Editing a nanobody against a DUF4911 protein

The nanobody covered a patch of strands and neighbouring loops on a DUF4911 domain-containing protein from a Deltaproteobacteria bacterium. This surface mixed exposed leucines with acidic and basic side chains. All structures and effects described here came from computational prediction, and none was measured.

Target sequence: MEKTVVFLVRLRKKDDIAFFNFILESYEGLGVSTILDPKEGLVKLEVPEGLEEEAREFLMGLKGEMDLEWSKL

Starting nanobody: QVQLQESGGGLVEAGGSLRLSCLGSGLTLSDYLMGWFRQAPGKEREFVASINSSGSRTNYADSVKGRFTISRDNAKNTVYLQMSSLKPEDTAVYYCAGQDSGRNFVWGQGTQVTVSS

In silico complex, binder last:
């Protein structure tokens, strides 16, 4: 898989980055996160192009559990 | 209706400088985490810099550290990106973005920066 899709994610609460990354690891191969601004909770999520829908489901599910907003880049 | 409007892009020689502006309209930017992103042809949009609502903290992508400075003037409802020591690889459309709790991300329309060698 050569191309990725990228999501910008904002996590508003303290420690939600760690929780986000912990849950992401349980979805083997879904994507790689990079912290862009640790104190403001800005993270990028890179996902193989073929897994875009799975990534959207992941983000939508987490949005129900934490103060999370996202935008596809 | 445009809520964020970038300006200041253009053509510049390598080593030169540009200052981008992002004006809020119908948004009070002082409540927002603000950032700059860029997208080169054939590439994904990438993070460049961010600044918190008060302006007390900034963050930068490694590729621009020491060359670019993000700032804000909340009285003018405006965010800036001062770019210096520009390189051809900085050529991209630059987008302003903002986020505040419980709201969707807001994006500008982009401004083209072209750095010639």
């Amino acid at each position: 898989m050569e191309k990725t899709v990228v999501f910008l994610v904002r996590l508003r609460k303290k420690d939600d980055i760690a929780f986000f990354n912990f849950i992401l690891e349980s979805y083997e191969g879904l994507g790689v996160s990079t912290i862009l601004d640790p104190k403001e909770g800005l993270v990028k999520l890179e996902v193989p192009e073929g897994l875009e829908e799975e990534a959207r489901e992941f983000l939508m599910g987490l949005k129900g559990e934490m103060d999370l907003e996202w935008s596809k880049l | 209706q445009v809520q964020l409007q970038e300006s200041g892009g253009g053509l510049v020689e390598a080593g030169g400088s540009l200052r981008l502006s992002c004006l809020g309209s119908g948004l009070t930017l002082s409540d927002y985490l603000m950032g700059w992103f860029r997208q080169a042809p054939g590439k994904e949009r990438e993070f460049v810099a961010s600044i918190n609502s008060s302006g007390s903290r900034t963050n930068y992508a490694d590729s621009v550290k020491g060359r670019f400075t993000i700032s804000r003037d909340n009285a003018k409802n405006t965010v800036y990106l001062q770019m210096s020591s520009l390189k051809p690889e900085d050529t991209a459309v630059y987008y302003c973005a903002g986020q505040d709790s419980g709201r969707n991300f807001v994006w500008g329309q982009g401004t083209q920066v072209t750095v010639s060698s």

Residues are numbered sequentially along each chain, without an antibody numbering scheme. At the start, the binder's Phe105, in CDR3, lay against target Leu8, Arg10, Leu42 and Glu69 to Ser71. CDR1 and CDR2 met the target around Asp37 and Glu40, while aromatic framework residues covered its leucines. Each trial edited the template, meaning the best design so far, and was compared with it.

Trial 1 put aspartate in place of Leu33 (CDR1) and lysine in place of both Ser101 and Arg103 (CDR3), for a large predicted loss. No reliable pose emerged. Leu33 had rested against target Arg10 and Glu40, and Ser101 against target Arg12, so the new side chains may have met like charges.

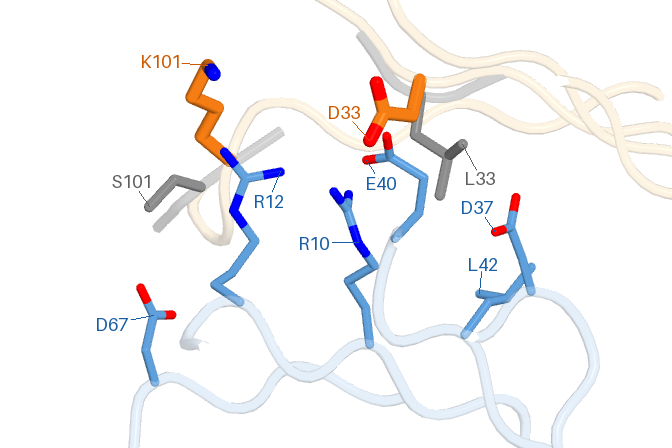
Asp33 and Lys101 overlaid on the template's pose near target Arg10, Arg12 and Glu40, with old side chains gray, new ones orange and target residues blue. In every panel, a dashed line is a polar contact in that particular model; the discussion ignores those that don't recur across predictions.

In trial 2, leucine in place of Gln99, asparagine in place of Asp100 and glycine in place of Arg103 were predicted to be severely damaging. The binder had no convincing placement. Removing Gln99's hydrogen bond to target Arg10 and Asp100's salt bridge to target Arg12 plausibly weakened CDR3's hold.

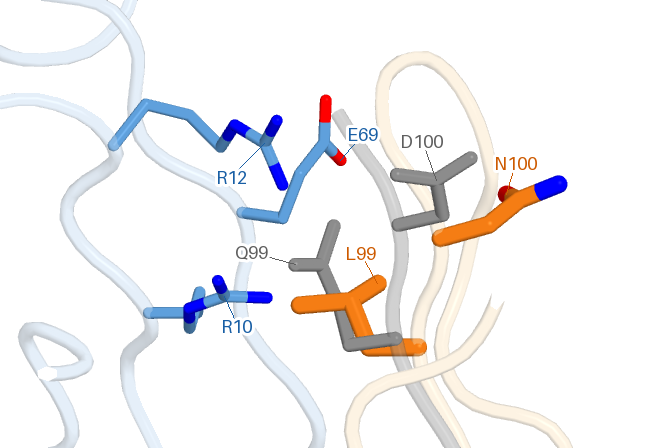
Leu99 and Asn100 with target Arg10, Arg12 and Glu69.

Trial 3 put aspartate in place of Ser101 and lysine in place of Asn104, and predicted affinity was higher. Position 101 traded a hydrogen bond to target Asp67 for a salt bridge to target Arg12, the likelier cause, since position 104 still only grazed target Glu69. Both edits entered the template.

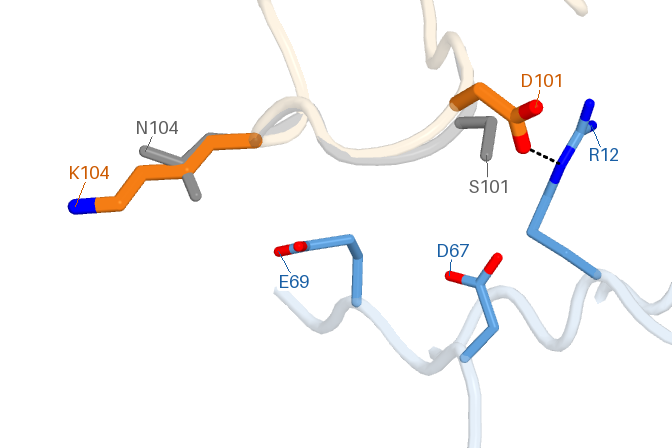
Asp101 and Lys104 with target Arg12, Asp67 and Glu69.

With isoleucine in place of Leu29 and alanine in place of both Leu33 and Gln99, trial 4 was expected to hurt badly. Its pose was uncertain. Leu29 had made no lasting target contact, so suspicion fell on the alanines, which shortened side chains that had flanked target Arg10.

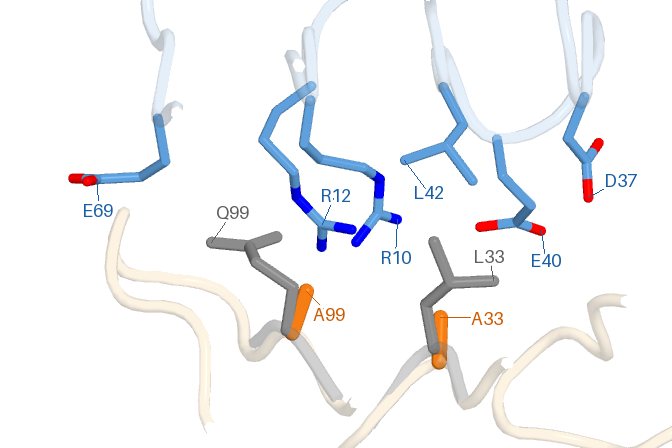
Ala33 and Ala99 overlaid on the template's pose near target Arg10, Glu40 and Glu69.

Trial 5 put tryptophan in place of Leu33 and glutamine in place of Phe105, and the modelled interface deteriorated sharply, leaving no dependable pose. Polar glutamine was probably a poor substitute for a ring lying on target Leu8 and Leu42, though the bulky tryptophan could also have interfered.

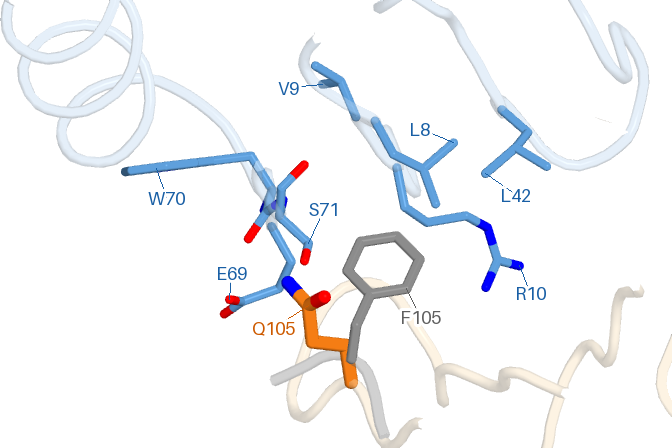
Gln105 overlaid on the template's pose near target Leu8, Arg10 and Leu42.

For trial 6, isoleucine in place of Leu33 and lysine in place of Arg57 (CDR2) gave much lower predicted affinity. Ile33 additionally reached target Leu42, but the binder's Phe47 lost contact with that leucine. Lys57 hardly met target Lys39 and lacked arginine's salt bridge to target Glu40. Even conservative edits could evidently disturb neighbouring packing.

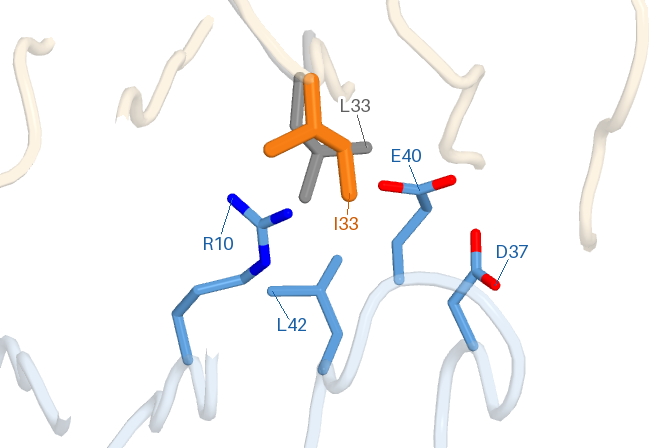
Ile33 with target Arg10, Glu40 and Leu42.

Trial 7 combined isoleucine in place of Asn59 (CDR2), tyrosine in place of Asp101 and lysine in place of Phe105, at a heavy predicted cost. The binder moved: Ile59 left target Asp37 for the Phe19 area, Tyr101 made no stable contact, and Lys105 met target Phe22 and Ser26. A charge at 105 may have been incompatible with the original hydrophobic patch.

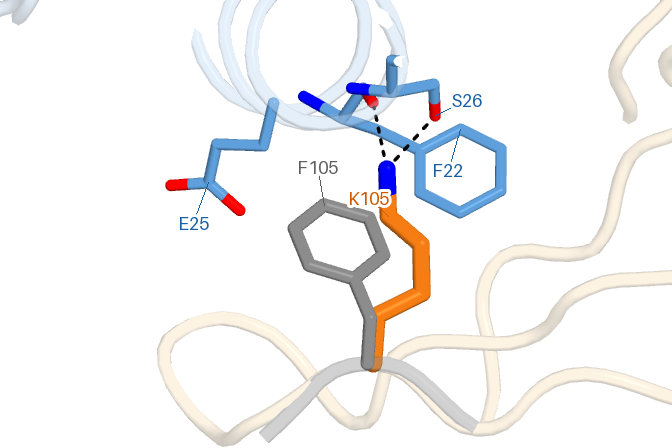
Lys105 with target Phe22, Glu25 and Ser26, the template superposed on the variant.

In trial 8, asparagine in place of Arg57 and aspartate in place of Arg103 were predicted to be advantageous, and both were kept. Asn57 stayed against target Lys39 but gave up the salt bridge to target Glu40, while Asp103 merely brushed target Glu69. These contacts did not explain the gain, although less positive charge beside target Lys39 might have helped.

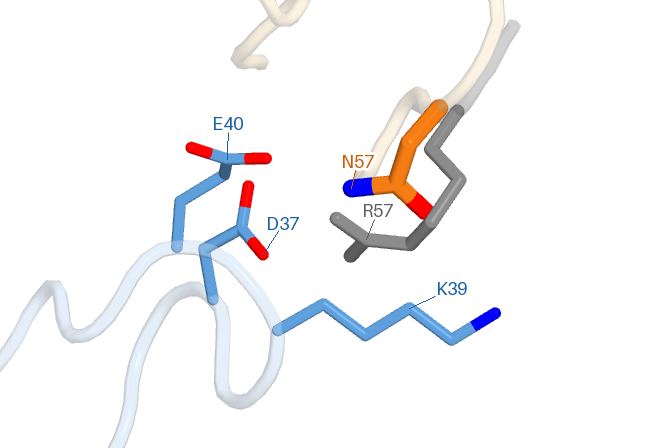
Asn57 with target Asp37, Lys39 and Glu40.

Trial 9 put tyrosine in place of Ser50 (CDR2), valine in place of Asn57 and arginine in place of Lys104, and was expected to hurt greatly. The model could not place the binder reliably. Ser50 had hydrogen-bonded to target Asp37, and a large ring may not have fitted there.

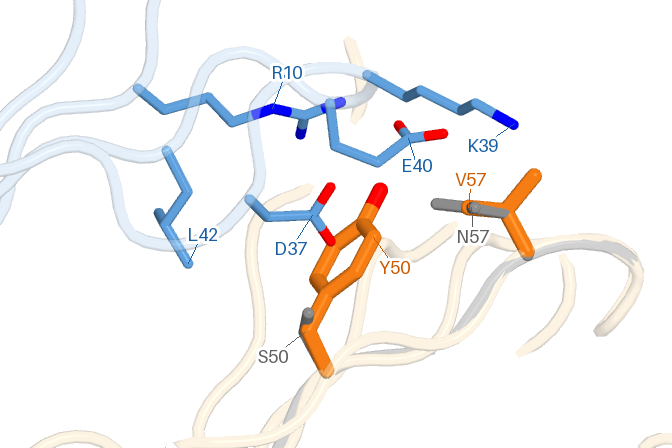
Tyr50 and Val57 overlaid on the template's pose near target Asp37, Lys39 and Glu40.

Aspartate in place of both Leu33 and Asn57, with asparagine in place of Gln99, made trial 10 another large predicted loss. No trustworthy pose remained. The aspartates may have been repelled by target Glu40, and the shorter Asn99 may have fallen short of target Arg10.

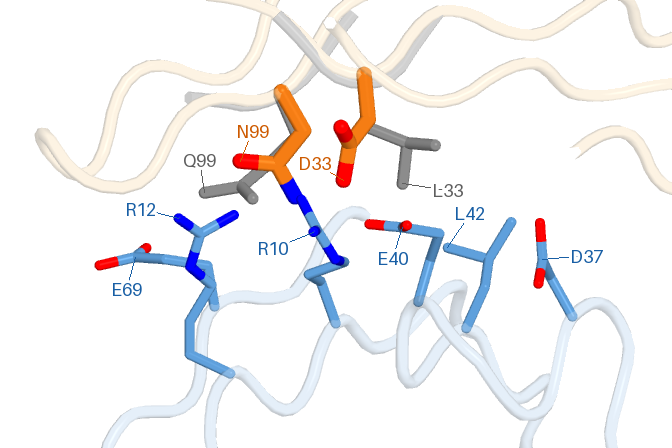
Asp33 and Asn99 overlaid on the template's pose near target Arg10, Glu40 and Glu69.

Trial 11 put arginine in place of Asn52 (CDR2) and tryptophan in place of Asp101, and predicted affinity was lower. Arg52 added a salt bridge to target Glu40, Trp101 spread over target Arg10 to Arg12 and Leu68, and new hydrogen bonds appeared elsewhere. Asp101's salt bridge to target Arg12 was gone, but the contacts offered no clear explanation.

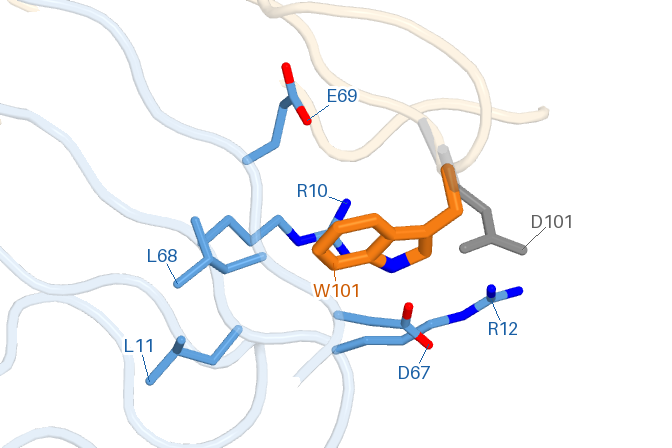
Trp101 with target Arg10, Leu11, Arg12 and Leu68.

In trial 12, with arginine in place of Asn52, glutamine in place of Asn57 and glutamate in place of Asp103, the modelled interface deteriorated greatly. Arg52 again paired with target Glu40, but Gln57 scarcely reached target Lys39, and the binder's Gln99 slipped off target Glu69. The longer side chains perhaps fitted less snugly.

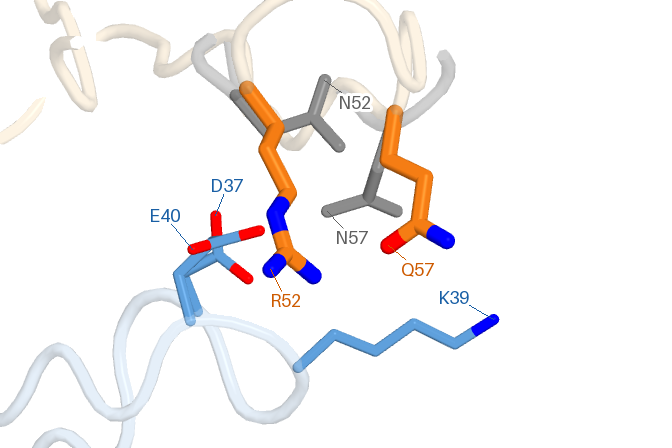
Arg52 and Gln57 with target Asp37, Lys39 and Glu40.

Phenylalanine in place of Leu33 and isoleucine in place of Gln99, in trial 13, were together predicted to be damaging. Phe33 extended its packing to target Asp37 and Leu42. Ile99 still lay against target Arg10 and Glu69 but could not form glutamine's hydrogen bond to the arginine, a plausible source of the loss.

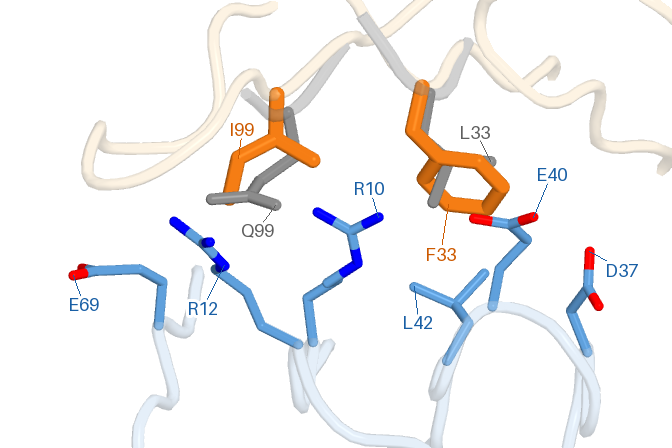
Phe33 and Ile99 with target Arg10, Leu42 and Glu69.

Trial 14 put tyrosine in place of Leu33, aspartate in place of Asn52 and arginine in place of Phe105, and predicted affinity was far lower. The binder relocated, with Tyr33 and Arg105 near target Phe22 and Asp52 making no consistent contact. As in trial 7, a positive charge at 105 accompanied departure from the original site.

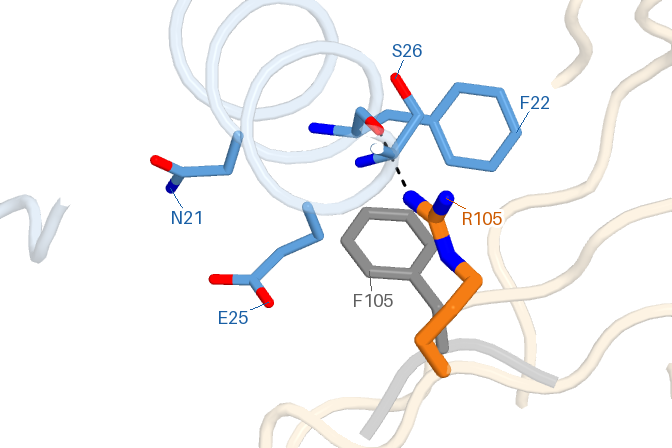
Arg105 with target Phe22, Glu25 and Ser26, the template superposed on the variant.

In trial 15, with phenylalanine in place of Leu33, tyrosine in place of Asn59 and glycine in place of Lys104, the modelled interface improved. Phe33 added packing on target Leu42, Tyr59 covered target Asp37 to Lys39, and Gly104's backbone hydrogen-bonded to target Glu69. Target Arg12 exchanged its salt bridge with the binder's Asp101 for hydrogen bonds to Gln99 and the backbones of Asp100 and Gly102. Glycine's flexibility may have let CDR3 resettle, although no edit was tested alone. All three joined the template.

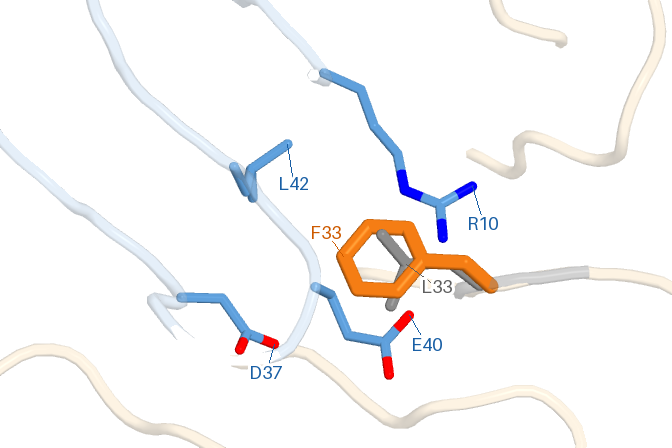
Phe33 with target Arg10, Glu40 and Leu42.

Trial 16 put arginine in place of Ser50, alanine in place of Asn52 and tryptophan in place of Phe105, and was predicted to be highly damaging. No clear pose was found. Arginine may have crowded target Asp37 despite its complementary charge, alanine offered less to pack against target Glu40, and tryptophan may have overfilled phenylalanine's space.

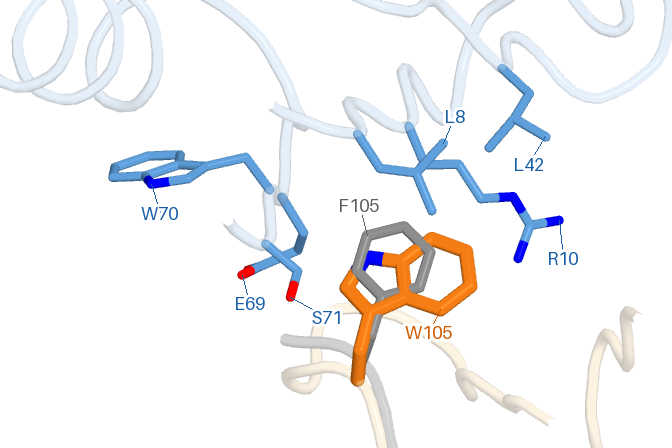
Trp105 with target Leu8, Arg10 and Leu42.

Trial 17 put asparagine in place of Tyr59, alanine in place of Gly104 and methionine in place of Phe105, for a steep predicted loss. The binder's position became uncertain. Asparagine had served in earlier templates, which pointed toward alanine restricting the backbone near target Glu69, or methionine failing to reproduce the ring's flat packing.

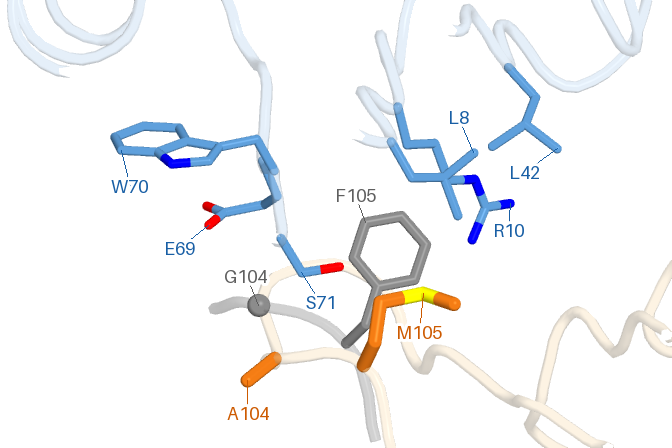
Ala104 and Met105 with target Leu8, Leu42 and Glu69.

The best design was therefore that of trial 15, carrying Phe33, Asn57, Tyr59, Asp101, Asp103 and Gly104. Its predicted affinity was much higher than at the start, with moderate confidence in the interface. In this model, the binder's Asp103 also formed a salt bridge with target Lys63.

Final nanobody: QVQLQESGGGLVEAGGSLRLSCLGSGLTLSDYFMGWFRQAPGKEREFVASINSSGSNTYYADSVKGRFTISRDNAKNTVYLQMSSLKPEDTAVYYCAGQDDGDGFVWGQGTQVTVSS

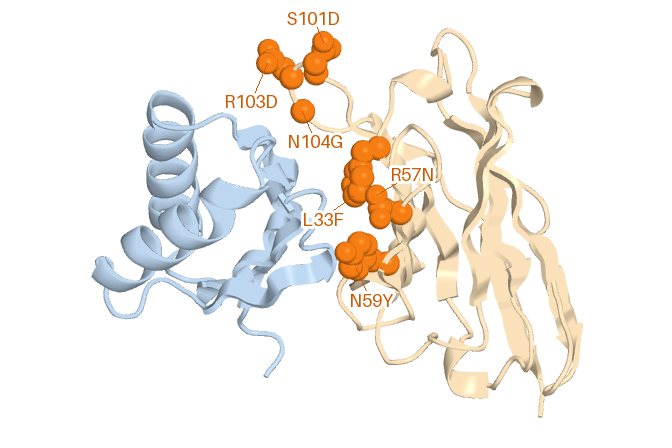
The whole final complex, with the target pale blue, the binder pale orange and side chains differing from the start as orange spheres.

Overall, the predictions favored an aromatic core: the binder's Phe105, supported by Phe33 and framework Phe37, Phe47 and Trp107, over target Leu8, Leu36, Leu42 and Leu73. Around it they favored Gln99 for hydrogen bonding to target Arg10 and Arg12, and a flexible Gly104 beside target Glu69. Facing the target's Asp37 to Glu40 stretch, they favored small polar residues at binder positions 50, 52 and 57, with tyrosine at 59. They disfavored replacing Phe105 or Gln99, placing aspartate at 33, and enlarging 50 or 52, even for a salt bridge. Because every trial combined edits, these preferences remained inferences.